# Mutating a minibinder against YtxJ

The binder covers a patch of loops and neighboring helical residues on the bacillithiol system protein YtxJ from Bacillales. This surface mixes nonpolar side chains with polar and charged ones, and the 85-residue minibinder lays two helices against it.

Target sequence: MKKIHSIDQFKELASSEESFFFLKHSLTCPISAAAYQEFEGFVNNGNAKGYYLAVQDSRELSSHIAETFNVRHESPQAFFIQNGKPVWHASHSKISEESLQSQL

Starting binder: GYNLSSPEGRRIHKIRSLAYGHLAHFAAYVAARGGRALPEAEFQRELDESQRDAAAEFEDERSRREVIALVRRLLEDAQRRLRNQ

Modelled complex:
């Protein structure tokens, strides 16, 4: 599972990948730590590509996603992105291997 | 602890578990950054996000207010202790 930092990296992903999952992760949140483990497990099962940011390290990118997708920022927050569009999102304890799998 | 066989006991336990979890993660984050109090603007952002994240785990307004207040108390106390080193 690959960490990204910049708006340019995110734009490249959105233009080059037909579909992918993306996680906004918070380094200071126990709920986000649990969601990160669920997300990593899901991606490691090999059925989907997954990327993440750490909010504390990438606040500009985090804000850009909220503005571009017109989805209120939360952390943890996961997206399923197809052809550059957010087709699904979930936050907090609703992020699980089961909810992620249900998008495939 | 709390009486986990009652709904009120389970509610209080969840509030404390989440709030102390946020304190632990805050402490780890600070330690990784040199162990000093965060700059005030950064601290306020982390406190605000911690409160929202903790409150999101409750549907009822009473529990939301209680966990918000406890997270504030714990994190402000930790930050103050770091400033007063």
């Amino acid at each position: 599972m690959k960490k990204i930092h910049s708006i340019d990296q995110f734009k490249e992903l959105a233009s080059s990948e037909e579909s992918f999952f993306f996680l906004k992760h918070s380094l200071t949140c126990p709920i986000s730590a649990a969601a990160y483990q669920e997300f990593e497990g899901f991606v490691n099962n090999g059925n989907a590509k997954g990327y993440y940011l750490a909010v504390q390290d990438s606040r500009e990118l985090s804000s850009h996603i909220a503005e571009t997708f017109n989805v209120r920022h939360e952390s943890p927050q996961a997206f399923f992105i197809q052809n550059g569009k957010p087709v699904w999102h979930a936050s907090h304890s609703k992020i699980s291997e089961e909810s992620l799998q249900s998008q495939l | 602890g709390y009486n986990l066989s009652s709904p009120e006991g389970r509610r209080i336990h969840k509030i404390r578990s989440l709030a102390y979890g946020h304190l632990a993660h805050f402490a780890a984050y600070v330690a990784a950054r040199g162990g000093r109090a965060l700059p005030e603007a950064e601290f306020q952002r982390e406190l605000d996000e911690s409160q929202r994240d903790a409150a999101a785990e409750f549907e009822d307004e009473r529990s939301r207010r209680e966990v918000i207040a406890l997270v504030r108390r714990l994190l402000e106390d930790a930050q103050r202790r770091l400033r007063n080193q």

All structures and binding effects described here come from computation, not measurement. Each round mutates the parent sequence, meaning the best design so far, and is compared with it.

## Round 1: S50→N + E57→W

Q: What happens when helix 2 receives S50→N + E57→W?

A: The variant is a far poorer predicted binder, with no reliable placement on the target. In the parent, S50 only grazes target T28, while E57 rests against target I31 and hydrogen-bonds to target S93. Tryptophan may disrupt that bond, but either mutation could be responsible.

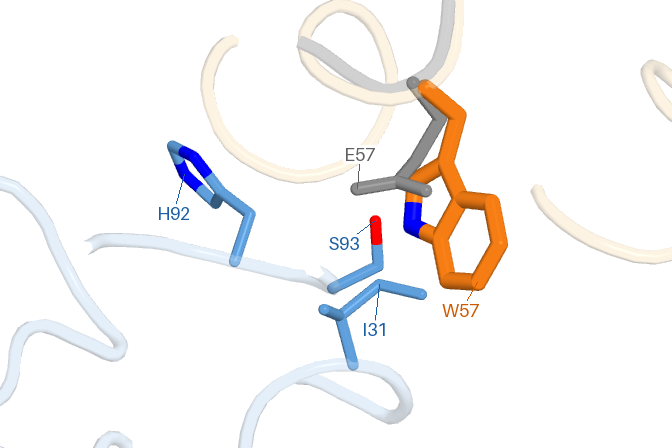
E57→W overlaid on the parent pose, with the old side chain gray, the new one orange, and target I31, H92 and S93 blue. Only one of the repeated predictions is pictured each time, with dashes for its possible hydrogen bonds; some don't hold up in repeat predictions, and the text doesn't count them.

## Round 2: L18→K + E57→K

Q: How does a new lysine on each helix, L18→K + E57→K, fare?

A: The pair is predicted to be severely damaging, and no dependable complex emerges. Both original residues lie against target I31. Charge at position 18 probably suits that nonpolar neighbor poorly, and lysine cannot accept a hydrogen bond as E57 can.

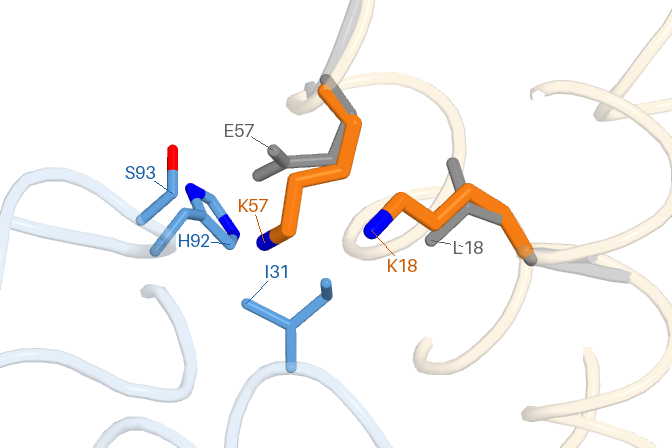
L18→K + E57→K superimposed on the parent pose near target I31, H92 and S93.

## Round 3: Y29→I + E49→Q

Q: What follows from Y29→I + E49→Q, on helices 1 and 2 respectively?

A: The modelled interaction gets much weaker, leaving the binding geometry uncertain. The binder gives up a ring that covers target L27, T28 and Q56, along with the charge that pairs E49 with target R59. Either loss could matter.

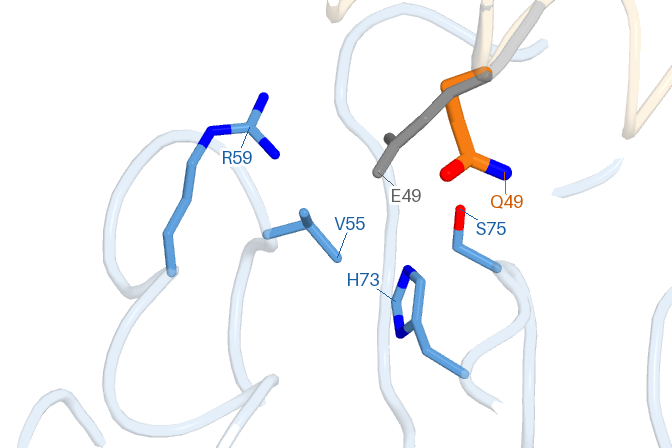
E49→Q laid onto the parent pose beside target V55, R59, H73 and S75.

## Round 4: H25→A + E57→H

Q: What is the effect of H25→A + E57→H?

A: It is computed to be highly unfavorable, and the variant cannot be placed with confidence. Alanine removes the helix 1 ring that meets target T28 and P30, while histidine may not reproduce the contacts of E57 with target I31 and S93.

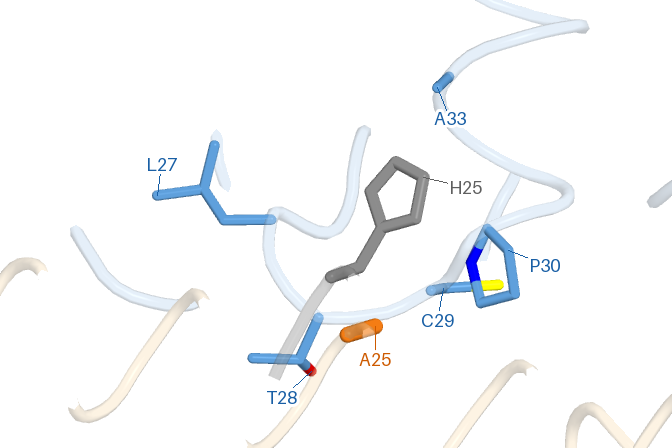
H25→A with target T28, C29, P30 and their neighbors.

## Round 5: L18→F

Q: How does the single helix 1 mutation L18→F compare with the parent sequence?

A: This variant is expected to be a much weaker binder and has no convincing bound position. L18 sits against target I31. Phenylalanine is also nonpolar, so the problem is probably the size or shape of its rigid ring.

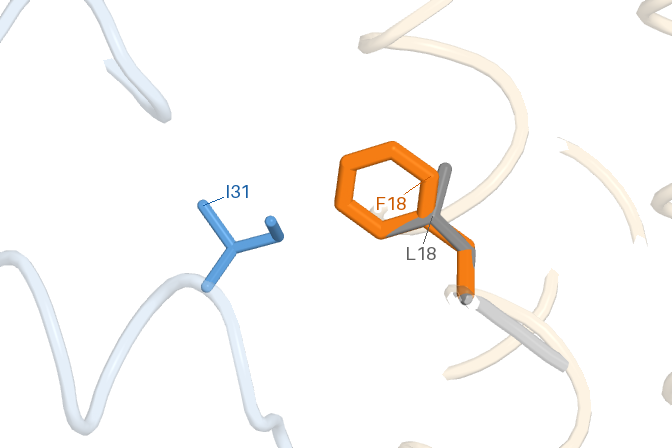
L18→F overlaid on the parent pose next to target I31.

## Round 6: G21→Y

Q: What does G21→Y do on helix 1?

A: It is predicted to be very damaging, with no trustworthy arrangement of the two chains. G21 just brushes target P30. A glycine with so little contact may still provide clearance, which a tyrosine would take away.

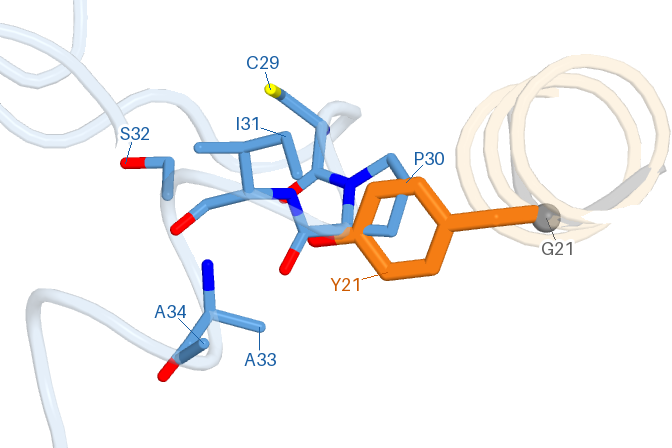
G21→Y on the parent pose, alongside target residues C29 through A34.

## Round 7: H25→Y + R45→Q

Q: What comes of H25→Y + R45→Q, one mutation on each helix?

A: The result is a better predicted binder and becomes the parent sequence. Y25 keeps the contacts with target T28 and P30 and also reaches target A33. R45 holds a positive charge near target R59, whereas Q45 keeps the packing and hydrogen-bonds to that arginine. Wider coverage and relief of repulsion are both plausible contributors.

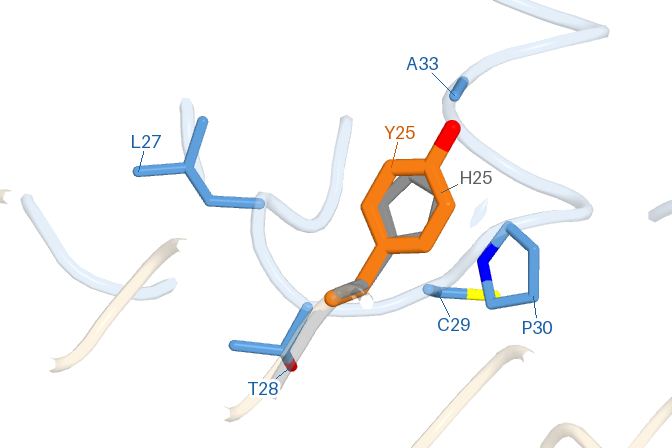
H25→Y beside target T28, P30 and A33.

## Round 8: D53→S

Q: How does the design respond to D53→S on helix 2?

A: The modelled interaction gets much stronger, and the mutation is carried forward. D53 presses against target C29, while serine only skims target C29, I31, S75, P76 and H92. Elsewhere, binder E46 now packs against target T28, and binder R52 hydrogen-bonds to the backbone of target H73, though it also nears the like-charged target R72. A small, neutral residue probably lets the helix settle without burying a charge.

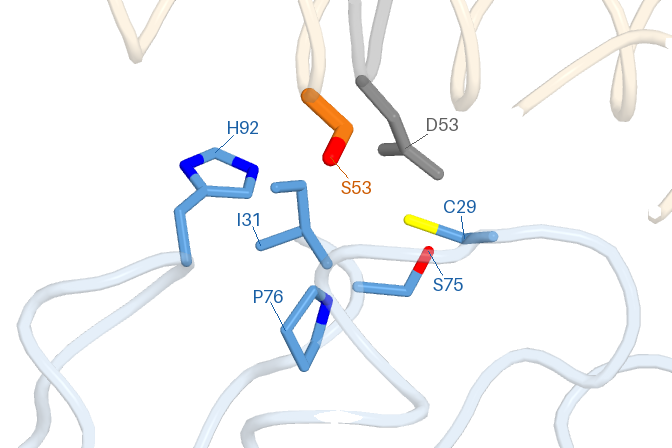
D53→S among target C29, I31, S75, P76 and H92.

## Round 9: Y25→H + Q85→R

Q: What happens with Y25→H + Q85→R, the latter at the binder's C-terminus?

A: The combination is computed to be unfavorable. Histidine still meets target T28, C29 and P30 but loses target A33. Position 85 has no lasting contact in either form, so the smaller ring is the likelier cause.

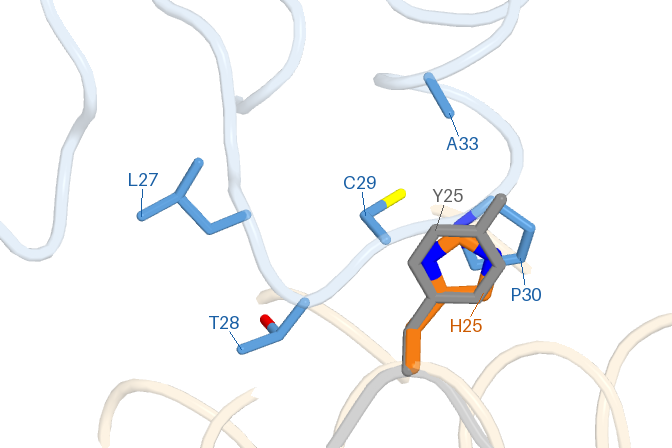
Y25→H facing target T28, C29, P30 and A33.

## Round 10: A41→R

Q: What difference does A41→R make on helix 2?

A: It is predicted to be tolerated, with essentially no change, and the parent sequence keeps alanine. Neither side chain engages the target consistently, which fits the neutral result.

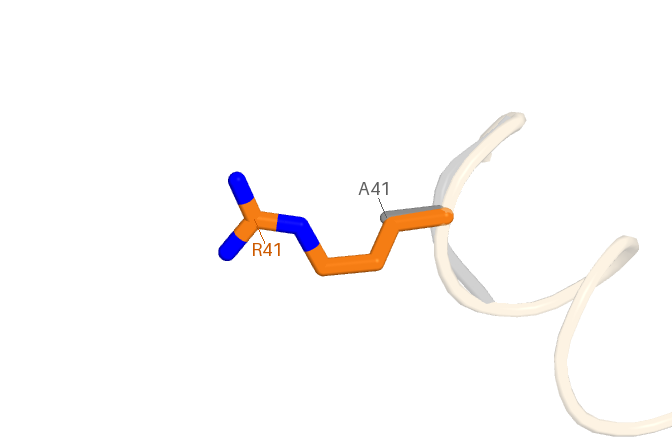
A41→R, with no target residue near enough to draw.

## Round 11: R52→H + S53→N

Q: How do the adjacent helix 2 mutations R52→H + S53→N fare?

A: They give a poorer predicted binder. H52 hydrogen-bonds to target E74 but lacks arginine's salt bridge there and its bond to the backbone of target H73. N53 adds hydrogen bonds to target H92 and the target S75 backbone, yet binder Y25, E46 and E49 each lose contact elsewhere. The new bonds apparently fail to repay those losses.

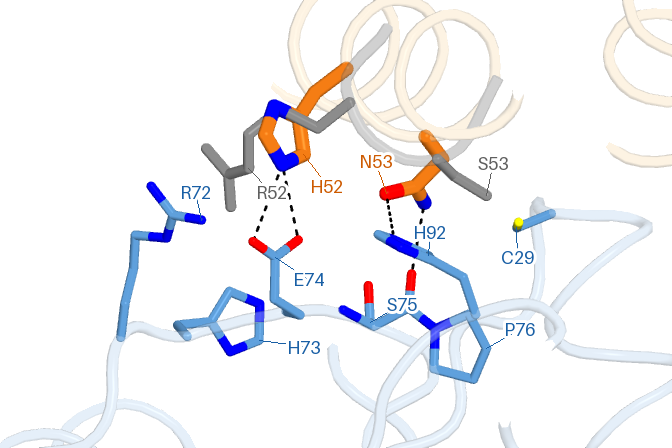
R52→H + S53→N near target H73, E74, S75 and H92.

## Round 12: Y25→H + A41→R

Q: What results from combining Y25→H + A41→R?

A: The variant is expected to be a weaker binder. Position 25 again loses target A33, and R41 stays out of steady contact. Because A41→R alone is neutral, the decline points to Y25→H and suggests that tyrosine's longer reach matters.

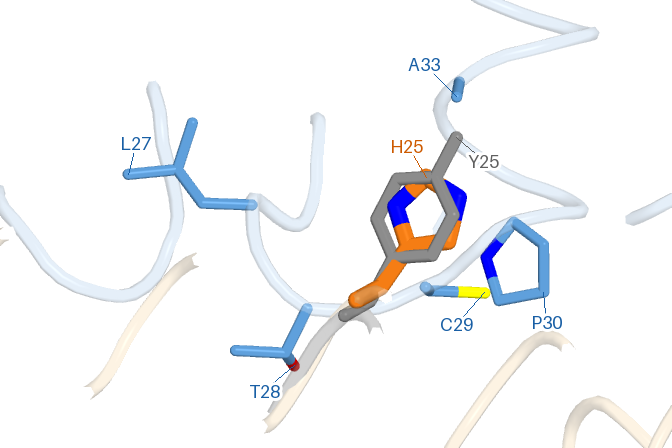
Y25→H shown with target L27, T28, C29, P30 and A33.

## Round 13: Y25→L + S53→L

Q: What do two leucines, Y25→L + S53→L, do to the design?

A: They are predicted to be severely damaging, and no reliable complex forms in the model. Leucine may cover target T28, C29, P30 and A33 less well than Y25 does, and may crowd the space around S53. This round cannot separate the two effects.

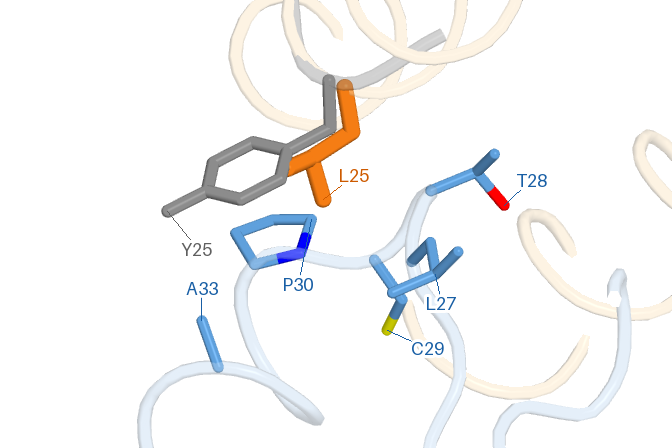
Y25→L superimposed on the parent pose by target T28, C29, P30 and A33.

## Round 14: H22→F + E49→D

Q: Where does H22→F + E49→D, on helices 1 and 2, lead?

A: The pair is predicted to be advantageous and joins the parent sequence. F22 retains histidine's contacts with target C29 and P30 and adds target I31, a natural partner for a nonpolar ring. The shorter D49 keeps a hydrogen bond to target H73 but gives up the links to target R59 and S75. Binder S53 now hydrogen-bonds to the backbone of target S75. Neither mutation can be credited alone.

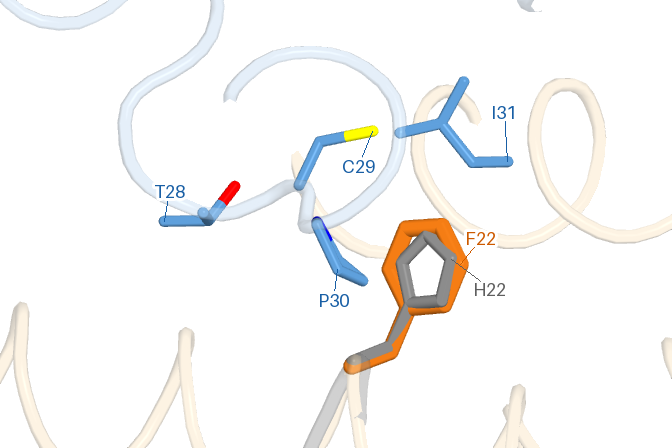
H22→F next to target T28, C29, P30 and I31.

## Round 15: Q45→E + S53→D

Q: What happens when Q45→E + S53→D adds two acids to helix 2?

A: The modelled interaction gets weaker. E45 forms a salt bridge with target R59, and D53 adds hydrogen bonds to target S75 and H92. However, binder D49 and R52 both lose their bonds to target H73. Round 8 makes aspartate the likelier culprit, perhaps because it shifts the helix against this loop.

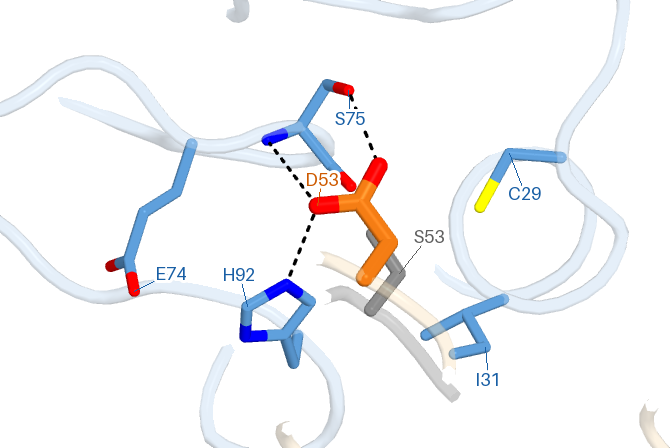
S53→D among target C29, I31, E74, S75 and H92.

## Round 16: R52→W + S53→L

Q: How does R52→W + S53→L compare with the parent sequence?

A: It is computed to be strongly unfavorable. W52 loses all of arginine's contacts with target R72, H73 and E74. L53 trades the backbone bond to target S75 for packing against target C29. Binder Y25, D49 and A56 also lose contacts, suggesting that these bulky side chains disturb the wider fit.

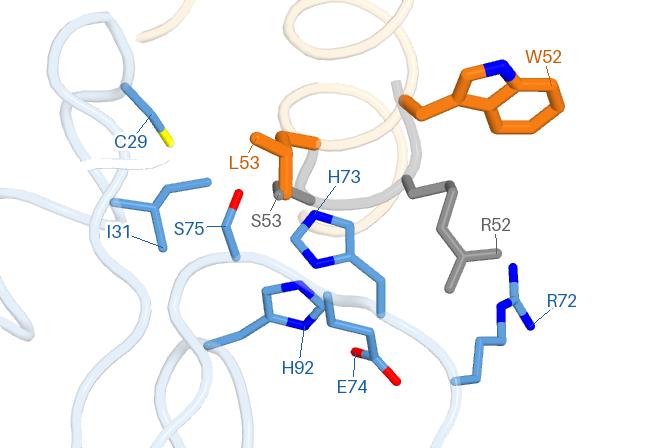
R52→W + S53→L with target C29, H92 and R72 through S75.

## Round 17: R33→H + D49→H

Q: What is the outcome of R33→H + D49→H, a new histidine on each helix?

A: A much weaker binder is expected, and its placement is uncertain. In the parent, R33 forms a salt bridge with target D57, and D49 hydrogen-bonds to target H73. Mostly neutral histidine probably replaces these charged residues poorly, though the share of each mutation is unknown.

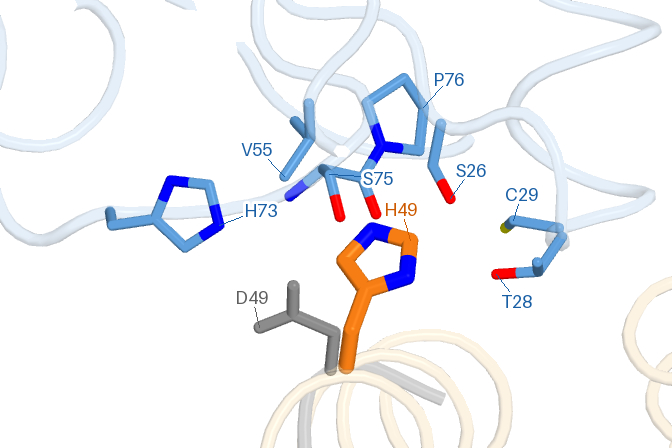
D49→H laid onto the parent pose near target T28, V55, H73 and S75.

## The resulting design

The best design comes from round 14 and carries H22→F + H25→Y + R45→Q + E49→D + D53→S. It is a far better predicted binder than the starting design, and its interface is modelled with confidence.

Final binder: GYNLSSPEGRRIHKIRSLAYGFLAYFAAYVAARGGRALPEAEFQQELDDSQRSAAAEFEDERSRREVIALVRRLLEDAQRRLRNQ

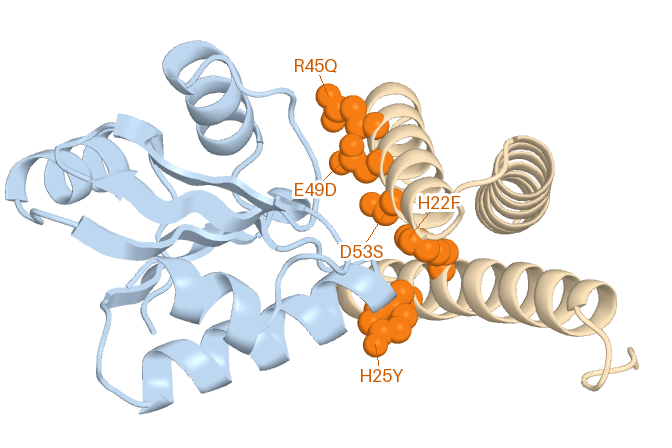
The whole final complex, with the target pale blue, the binder pale orange, and side chains that differ from the start as orange spheres.

## What this target wants from a binder

On helix 1, the predictions favor nonpolar and aromatic side chains over target L27 through I31: leucine at 18, phenylalanine at 22, and tyrosines at 25 and 29. Y25 also reaches target A33, and R33 pairs with target D57.

On helix 2, they favor polar residues that fit the target's loops. The clearest gain is a small, neutral serine at 53. Around it, Q45 and E46 engage target R59, D49 bonds to target H73, R52 spans target H73 and E74, and E57 meets target I31 and S93. Support for these residues comes only from modelled contacts or paired mutations, so it is less direct.

The predictions disfavor bulky rings at 18 and 21, histidine at 25 and aspartate at 53, and probably other larger residues at 53 too. They also caution against adding local hydrogen bonds at the expense of neighboring contacts.